Engineer: The target is a YopX domain-containing protein from Bacillota, possibly just one domain. The site spans strands and loops, and the binder is a nanobody, numbered sequentially.

Target: MAKFEWIEFEVTEDIYWDDWGRFVKVFSKGQICKGKLYDDGVIVAESPYYEGISDSVDLSRIKILHDN

Starting binder: EVQLVESGGGLVQPGGSLRLSCAASGGTSRYNSMGWFRQAPGKEREFVAAIYLLGGTTAYADSVKGRFTISADNSKNTAYLQMNSLKPEDTAVYYCAKKRSPTGYDWGQGTLVTVSS

Predicted structure:
């Protein structure tokens, strides 16, 4: 059972994924999104543009937002 | 590591139907899509269909829209490709795939589909 915590992050550069042979923009610069931060440091998030499309996000293109 | 076991290929006449299955086992996946590519002799591998297991969204190559239907049974970790109205140009090795990362896939062994009189 993989453990995770919910976090918020800001997208600092557009993020594209390979969607079954199509290179699609899944996050846009400036978006505030929620993701699952796992204990190995991977963050998995669902694209706000495409329901059900989730994958690991490039940490160099986001800023984790720390409340409290 | 995810293992993908494909089945359902074979020889069929034009206009016929086949149903491919792809069962995923092993490993833990945080990614939620499965699909098929195919490769005909002398051709590049091409996308056929994909399904996003959470939410059930599907996508199809234009060449198969209306003839092929992808579905999934999450309780069995299995995706299915129903292929109807088969044509000789559908002849190919069909490879099941499951997303492993934003740019990577785990691949099945491939199953041959031959559509010929």
């Amino acid at each position: 059972m993989a453990k995770f915590e919910w976090i918020e992050f800001e997208v600092t550069e557009d993020i594209y994924w390979d969607d079954w042979g199509r290179f699609v923009k899944v996050f846009s610069k400036g978006q505030i999104c929620k993701g699952k931060l796992y204990d190995d440091g991977v963050i998995v998030a669902e694209s706000p543009y495409y329901e059900g499309i989730s994958d690991s996000v490039d940490l160099s293109r986001i800023k984790i937002l720390h409340d409290n | 590591e995810v293992q993908l076991v494909e089945s359902g290929g074979g020889l069929v006449q034009p206009g016929g139907s086949l149903r491919l299955s792809c069962a995923a086992s092993g490993g833990t996946s945080r990614y939620n899509s499965m699909g098929w590519f195919r490769q005909a002799p002398g051709k590049e591998r091409e996308f056929v269909a994909a399904i996003y297991l959470l939410g059930g969204t599907t996508a199809y190559a234009d060449s198969v829209k209306g003839r092929f239907t992808i579905s999934a049974d999450n309780s069995k970790n299995t995706a299915y490709l129903q292929m109807n109205s088969l044509k000789p140009e559908d002849t190919a090795v069909y490879y099941c795939a499951k997303k492993r990362s934003p740019t990577g896939y785990d691949w099945g062994q491939g199953t041959l589909v031959t559509v010929s009189s």

Analyst: Every structure and outcome here is predicted, with no binding measurements involved. Initially, binder Ser33, Phe37, Phe47, Ala50, Tyr52, Ala97, Lys99 and Tyr105 surround target Trp20. CDR1 reaches target Tyr38 and Asp40, while CDR3 meets target Trp17 and Asp18.

Engineer: Real talk, is p.Tyr31Phe + p.Tyr52Phe bad news for predicted binding?

Analyst: Yes, it suffers, and no reliable pose emerges. Both substitutions remove hydroxyls. Losing CDR2 Tyr52's hydrogen bond to target Asp19 may matter, but neither change is isolated.

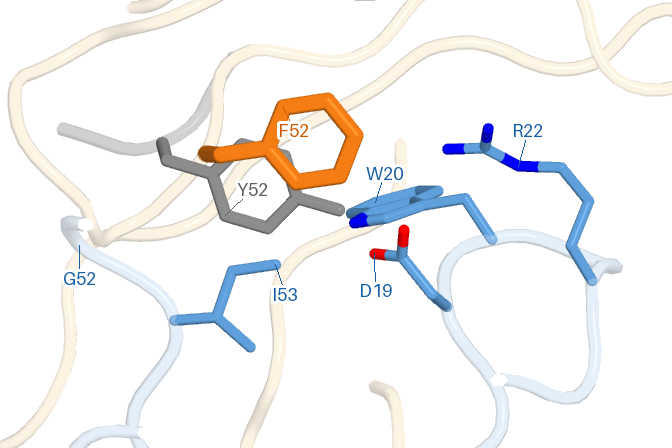
p.Tyr52Phe on the parent's pose near target Asp19 and Trp20, with old side chains gray, new ones orange and target residues blue. Throughout, dashed lines are the polar contacts of just the one model drawn; the description keeps to bonds found in a majority of the models.

Engineer: Does p.Gly55Ser + p.Ser101Gly strengthen the modelled hold on the target?

Analyst: Yes, and this becomes the parent sequence. CDR2 Ser55 hydrogen-bonds to target Gly52's backbone, where glycine had no stable contact. CDR3 position 101 stays peripheral. Binder Asn32 gains a hydrogen bond to target Asp55, while binder Arg30 loses its salt bridge to target Asp40.

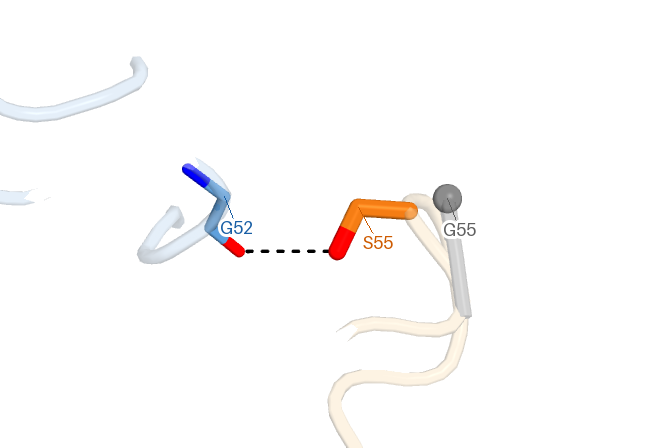
p.Gly55Ser beside target Gly52, with the old binder overlaid on the new pose.

Engineer: In which direction does p.Arg30Leu + p.Tyr31Arg push predicted binding?

Analyst: Upward, so both carry forward. CDR1 Arg31 keeps tyrosine's packing against target Tyr38, Val42 and Val44, and turns its hydrogen bond with Asp40 into a salt bridge. That charge pairing plausibly helps, since Leu30 makes no lasting contact.

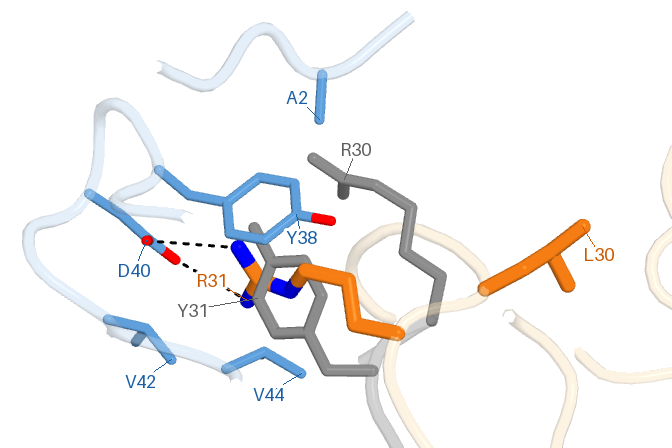
p.Arg30Leu + p.Tyr31Arg near target Tyr38, Asp40, Val42 and Val44.

Engineer: Does the p.Leu54Val + p.Ser55Glu variant lose computed affinity?

Analyst: Yes, heavily, leaving no dependable pose. CDR2 Leu54 only grazes the target. Glutamate cannot donate serine's hydrogen bond to target Gly52 and adds charge near an acidic surface, though valine may share the blame.

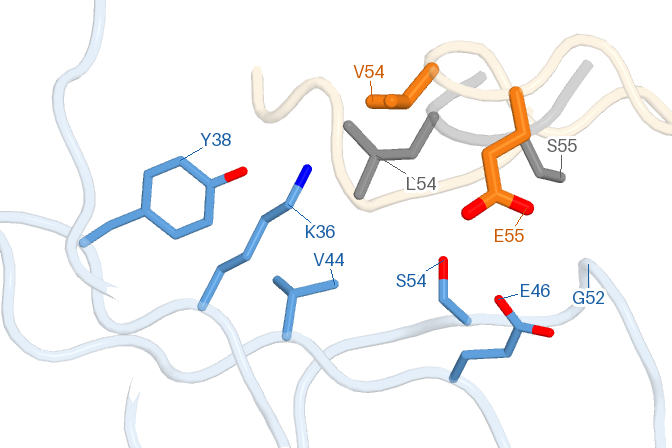
p.Leu54Val + p.Ser55Glu on the parent's pose near target Val44, Glu46 and Gly52.

Engineer: Is predicted binding lower or higher after p.Arg31Asn?

Analyst: Much lower. Arginine's packing and salt bridge vanish, as does binder Asn32's bond to target Asp55. Asparagine is probably too short to reach this patch.

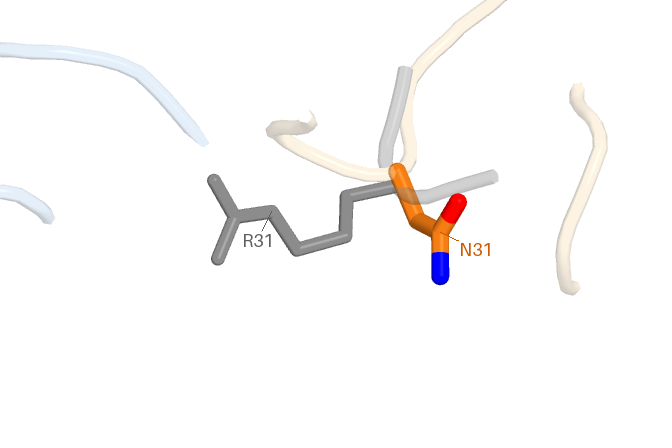
p.Arg31Asn, with the old binder overlaid on the new pose and no target residue close enough to draw.

Engineer: Rate p.Thr28Ser as positive, negative or null for expected affinity.

Analyst: Null, most likely, so the parent sequence stays. CDR1 Thr28 merely brushes target Asp40, leaving serine little to lose.

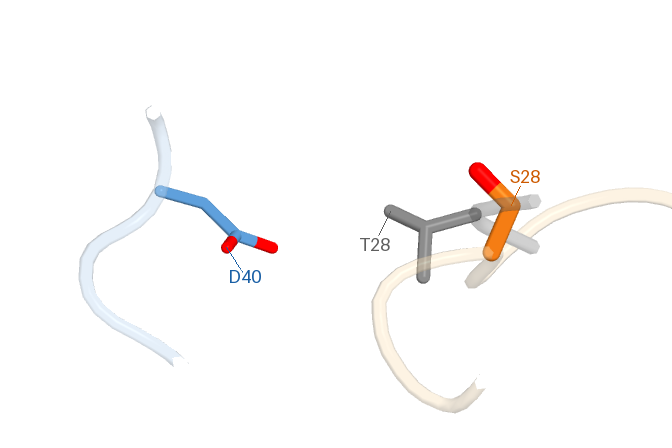
p.Thr28Ser near target Asp40.

Engineer: Is p.Gly35Asp bad news for modelled binding?

Analyst: Yes, very, and the pose becomes uncertain. CDR1 Gly35 lies just beside target Trp20, where aspartate would presumably crowd the ring and bury a charge.

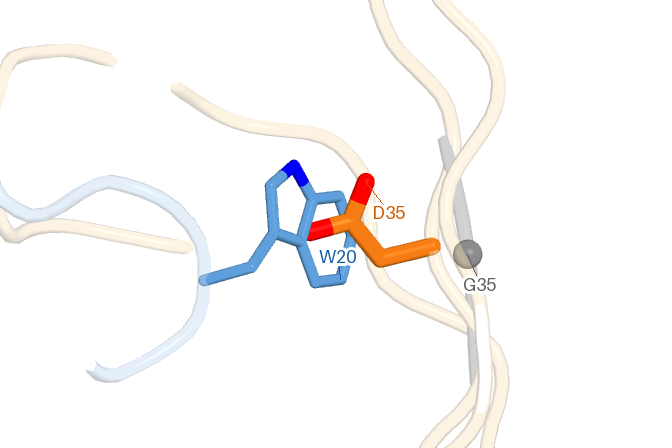
p.Gly35Asp on the parent's pose beside target Trp20.

Engineer: Does p.Ser55Leu + p.Gly101Lys + p.Pro102Asp strengthen the predicted grip?

Analyst: No, it weakens greatly, without a credible pose. Leucine lacks Ser55's hydroxyl, lysine adds bulk, and aspartate replaces the CDR3 proline that rests on target Trp17 and pairs backbones with Asp18. Their effects cannot be separated.

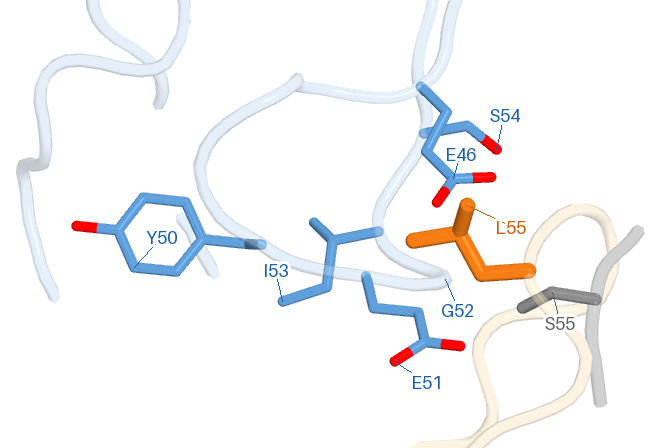
p.Ser55Leu on the parent's pose near target Glu51, Gly52 and Ile53.

Engineer: Which way does p.Tyr52Thr + p.Thr57Ser move computed binding?

Analyst: Sharply downward, with no trustworthy pose. Threonine probably cannot span target Asp19, Trp20 and Ile53 as Tyr52 does. Serine also trims CDR2 Thr57, which leans on target Gly52.

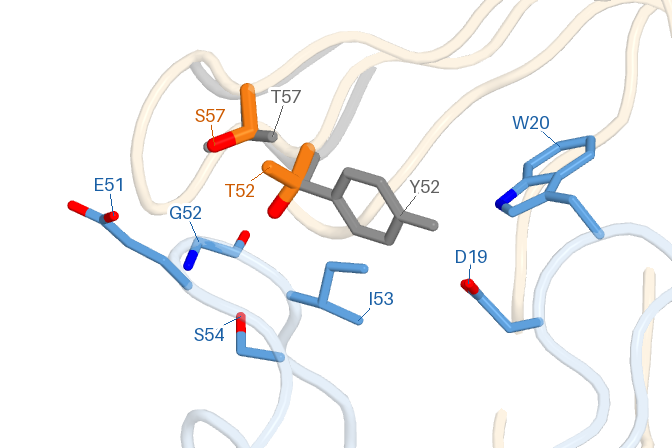
p.Tyr52Thr + p.Thr57Ser on the parent's pose near target Asp19, Trp20, Gly52 and Ile53.

Engineer: Does p.Arg31Trp cost predicted affinity?

Analyst: No, it is roughly preserved, and arginine stays. Tryptophan keeps the packing and extends it to target Asp55 and Ser56. That may offset losing the salt bridge and hydrogen bonds from binder Asn32 and Tyr105, suggesting size can stand in for charge.

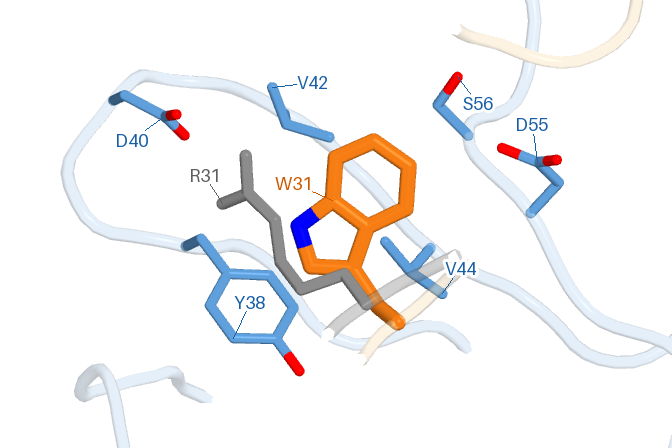
p.Arg31Trp among target Tyr38, Asp40, Val42, Val44, Asp55 and Ser56.

Engineer: Is modelled binding lower or higher after p.Ser33Thr?

Analyst: Far lower, and no pose is convincing. CDR1 Ser33 touches and hydrogen-bonds to target Trp20. Threonine retains a hydroxyl, so its extra methyl may be what fits poorly.

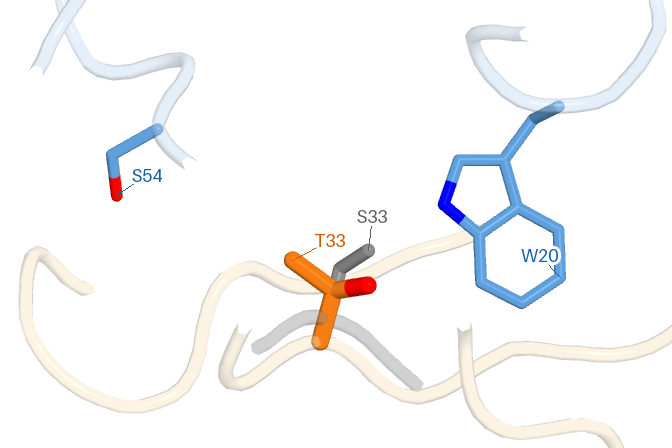
p.Ser33Thr on the parent's pose near target Trp20 and Ser54.

Engineer: How does p.Arg31Tyr + p.Met34Ile + p.Tyr52Gln rate for expected affinity?

Analyst: Strongly negative, most likely, with the pose unresolved. Arg31's charge goes, CDR1 Met34 at the fringe of target Trp20 becomes branched, and Tyr52 loses its ring. Every variant replacing Tyr52 has fared badly, but always alongside other substitutions.

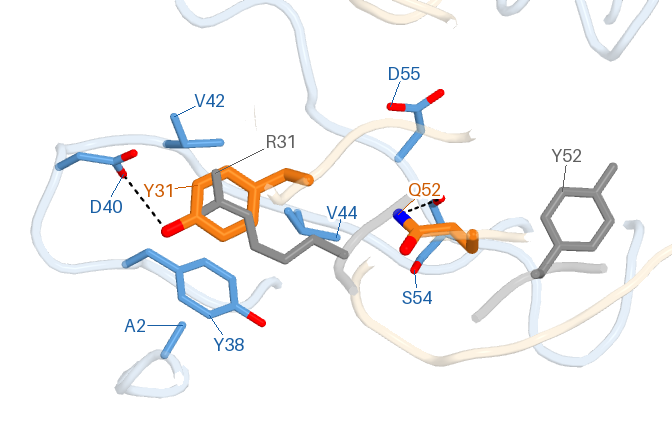
p.Arg31Tyr and p.Tyr52Gln, with target Tyr38, Asp40, Val44 and Asp55.

Engineer: Real talk, does p.Leu30Lys + p.Ser33Ala + p.Thr103Tyr hurt predicted binding?

Analyst: No, it rises, giving a new parent sequence. CDR3 Thr103 skimmed target Asp18, whereas tyrosine lies against Tyr16, Trp17 and Phe23 and hydrogen-bonds to Tyr16's backbone. That aromatic packing is a plausible, unisolated cause. Ala33 still touches target Trp20 but cannot hydrogen-bond to it; binder Tyr52 now does. Binder Lys30 has no settled contact, and Arg31 loses its salt bridge.

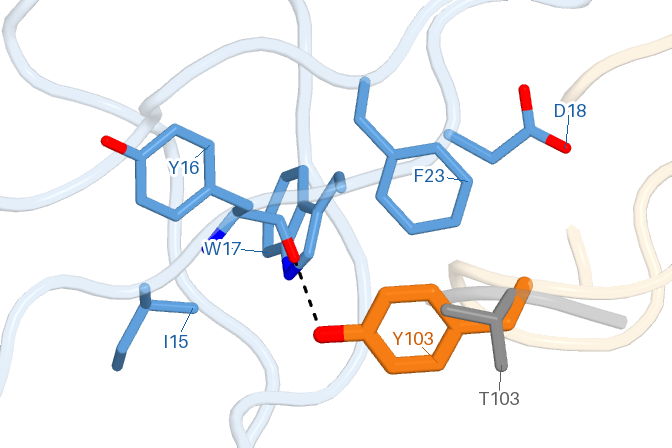
p.Thr103Tyr beside target Tyr16, Trp17 and Phe23.

Engineer: Does p.Ala97Gly tighten the computed hold?

Analyst: No, it gets weaker. Either residue at this CDR3 position makes only marginal contact with target Trp20, but binder Ala33 and Tyr52 lose their contacts with that ring. Removing the methyl may loosen the pocket.

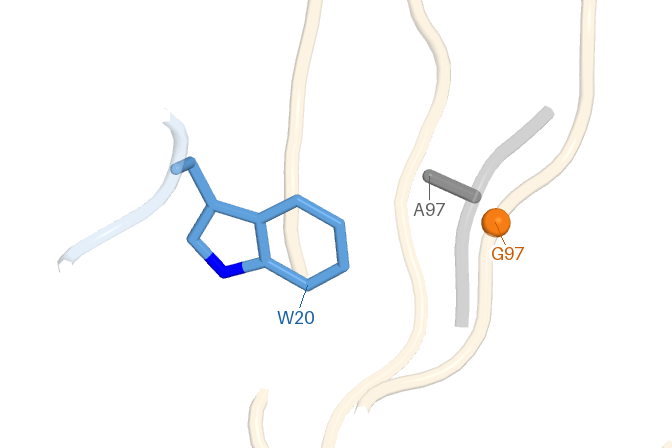
p.Ala97Gly near target Trp20.

Engineer: In which direction does p.Arg31Tyr alone push predicted binding?

Analyst: Upward, and it joins the parent sequence. Arg31 by now only grazes target Asp55 and Ser56, while the restored tyrosine packs against Asp55. With the salt bridge already gone, a ring apparently serves better.

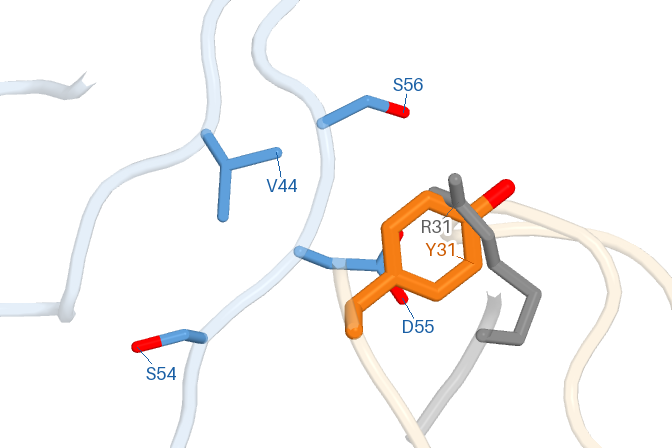
p.Arg31Tyr near target Asp55 and Ser56.

Engineer: Does the p.Ala33Tyr + p.Thr57Met + p.Tyr103Val variant lose modelled affinity?

Analyst: Yes, a great deal. Valine keeps only target Phe23 from Tyr103's contacts, and methionine forfeits Thr57's hydrogen bond to target Glu51's backbone. Tyr33 reaches target Ser54, but binder Tyr52 and Ser55 lose hydrogen bonds, perhaps through crowding.

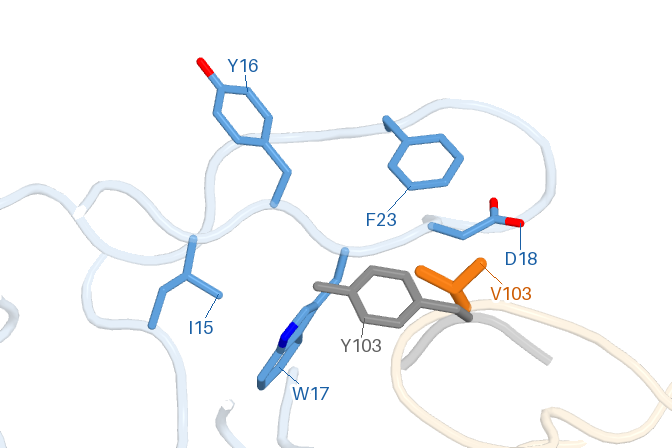
p.Tyr103Val near target Tyr16, Trp17 and Phe23.

Engineer: Is predicted binding lower or higher after p.Pro102Leu?

Analyst: Much lower. Leucine touches target Asp58, giving up proline's packing on Trp17 and Asp55 and its backbone bond with Asp18. Binder Tyr103 also leaves target Tyr16. Proline's rigidity probably holds CDR3 in register.

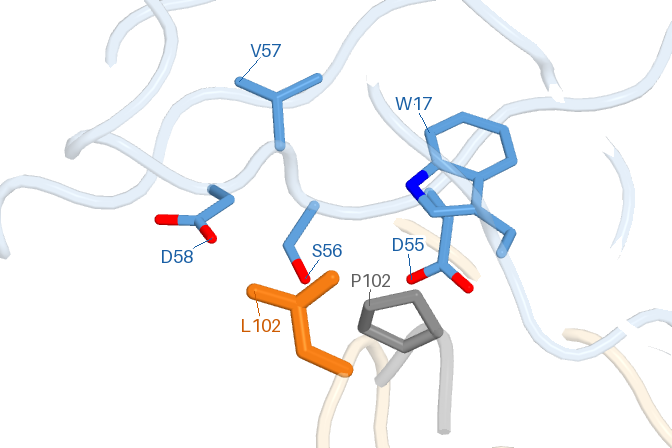
p.Pro102Leu near target Trp17, Asp55 and Asp58.

Engineer: Which design comes out best overall?

Analyst: The parent sequence from round 15, predicted to bind far better than the start, with a confidently modelled interface. It carries p.Arg30Lys + p.Ser33Ala + p.Gly55Ser + p.Ser101Gly + p.Thr103Tyr. In this model, binder Lys30 packs against target Tyr38 and Val42 and forms a salt bridge with Asp40.

Final binder: EVQLVESGGGLVQPGGSLRLSCAASGGTSKYNAMGWFRQAPGKEREFVAAIYLLSGTTAYADSVKGRFTISADNSKNTAYLQMNSLKPEDTAVYYCAKKRGPYGYDWGQGTLVTVSS

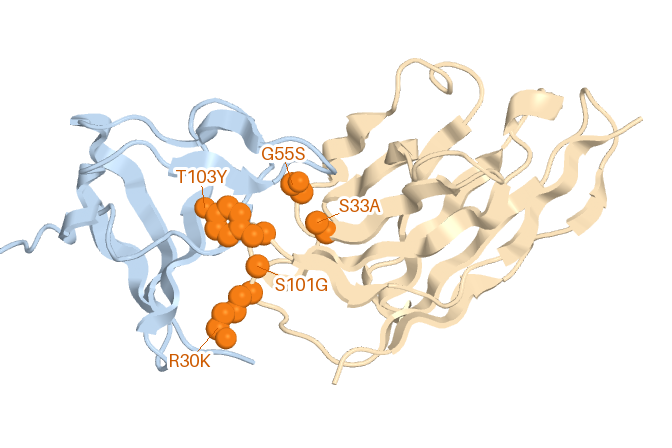
The final complex, target pale blue and binder pale orange, with side chains differing from the start as orange spheres.

Engineer: What does this target want from a binder?

Analyst: The predictions favor a snug pocket for target Trp20, with small binder residues at 33 and 35, alanine at 97, and Phe37, Phe47, Ala50, Tyr52, Lys99 and Tyr105 around it. In CDR3, they favor rigid Pro102 and aromatic Tyr103 along target Tyr16 to Asp18. In CDR2, small hydroxyl side chains at 55 and 57 suit the backbone of target Glu51 and Gly52. CDR1 does best with a large residue at 31 and a positive charge within reach of target Asp40. They disfavor added bulk or negative charge beside target Trp20, a short side chain at binder position 31, and replacing Pro102 or, less certainly, Tyr52.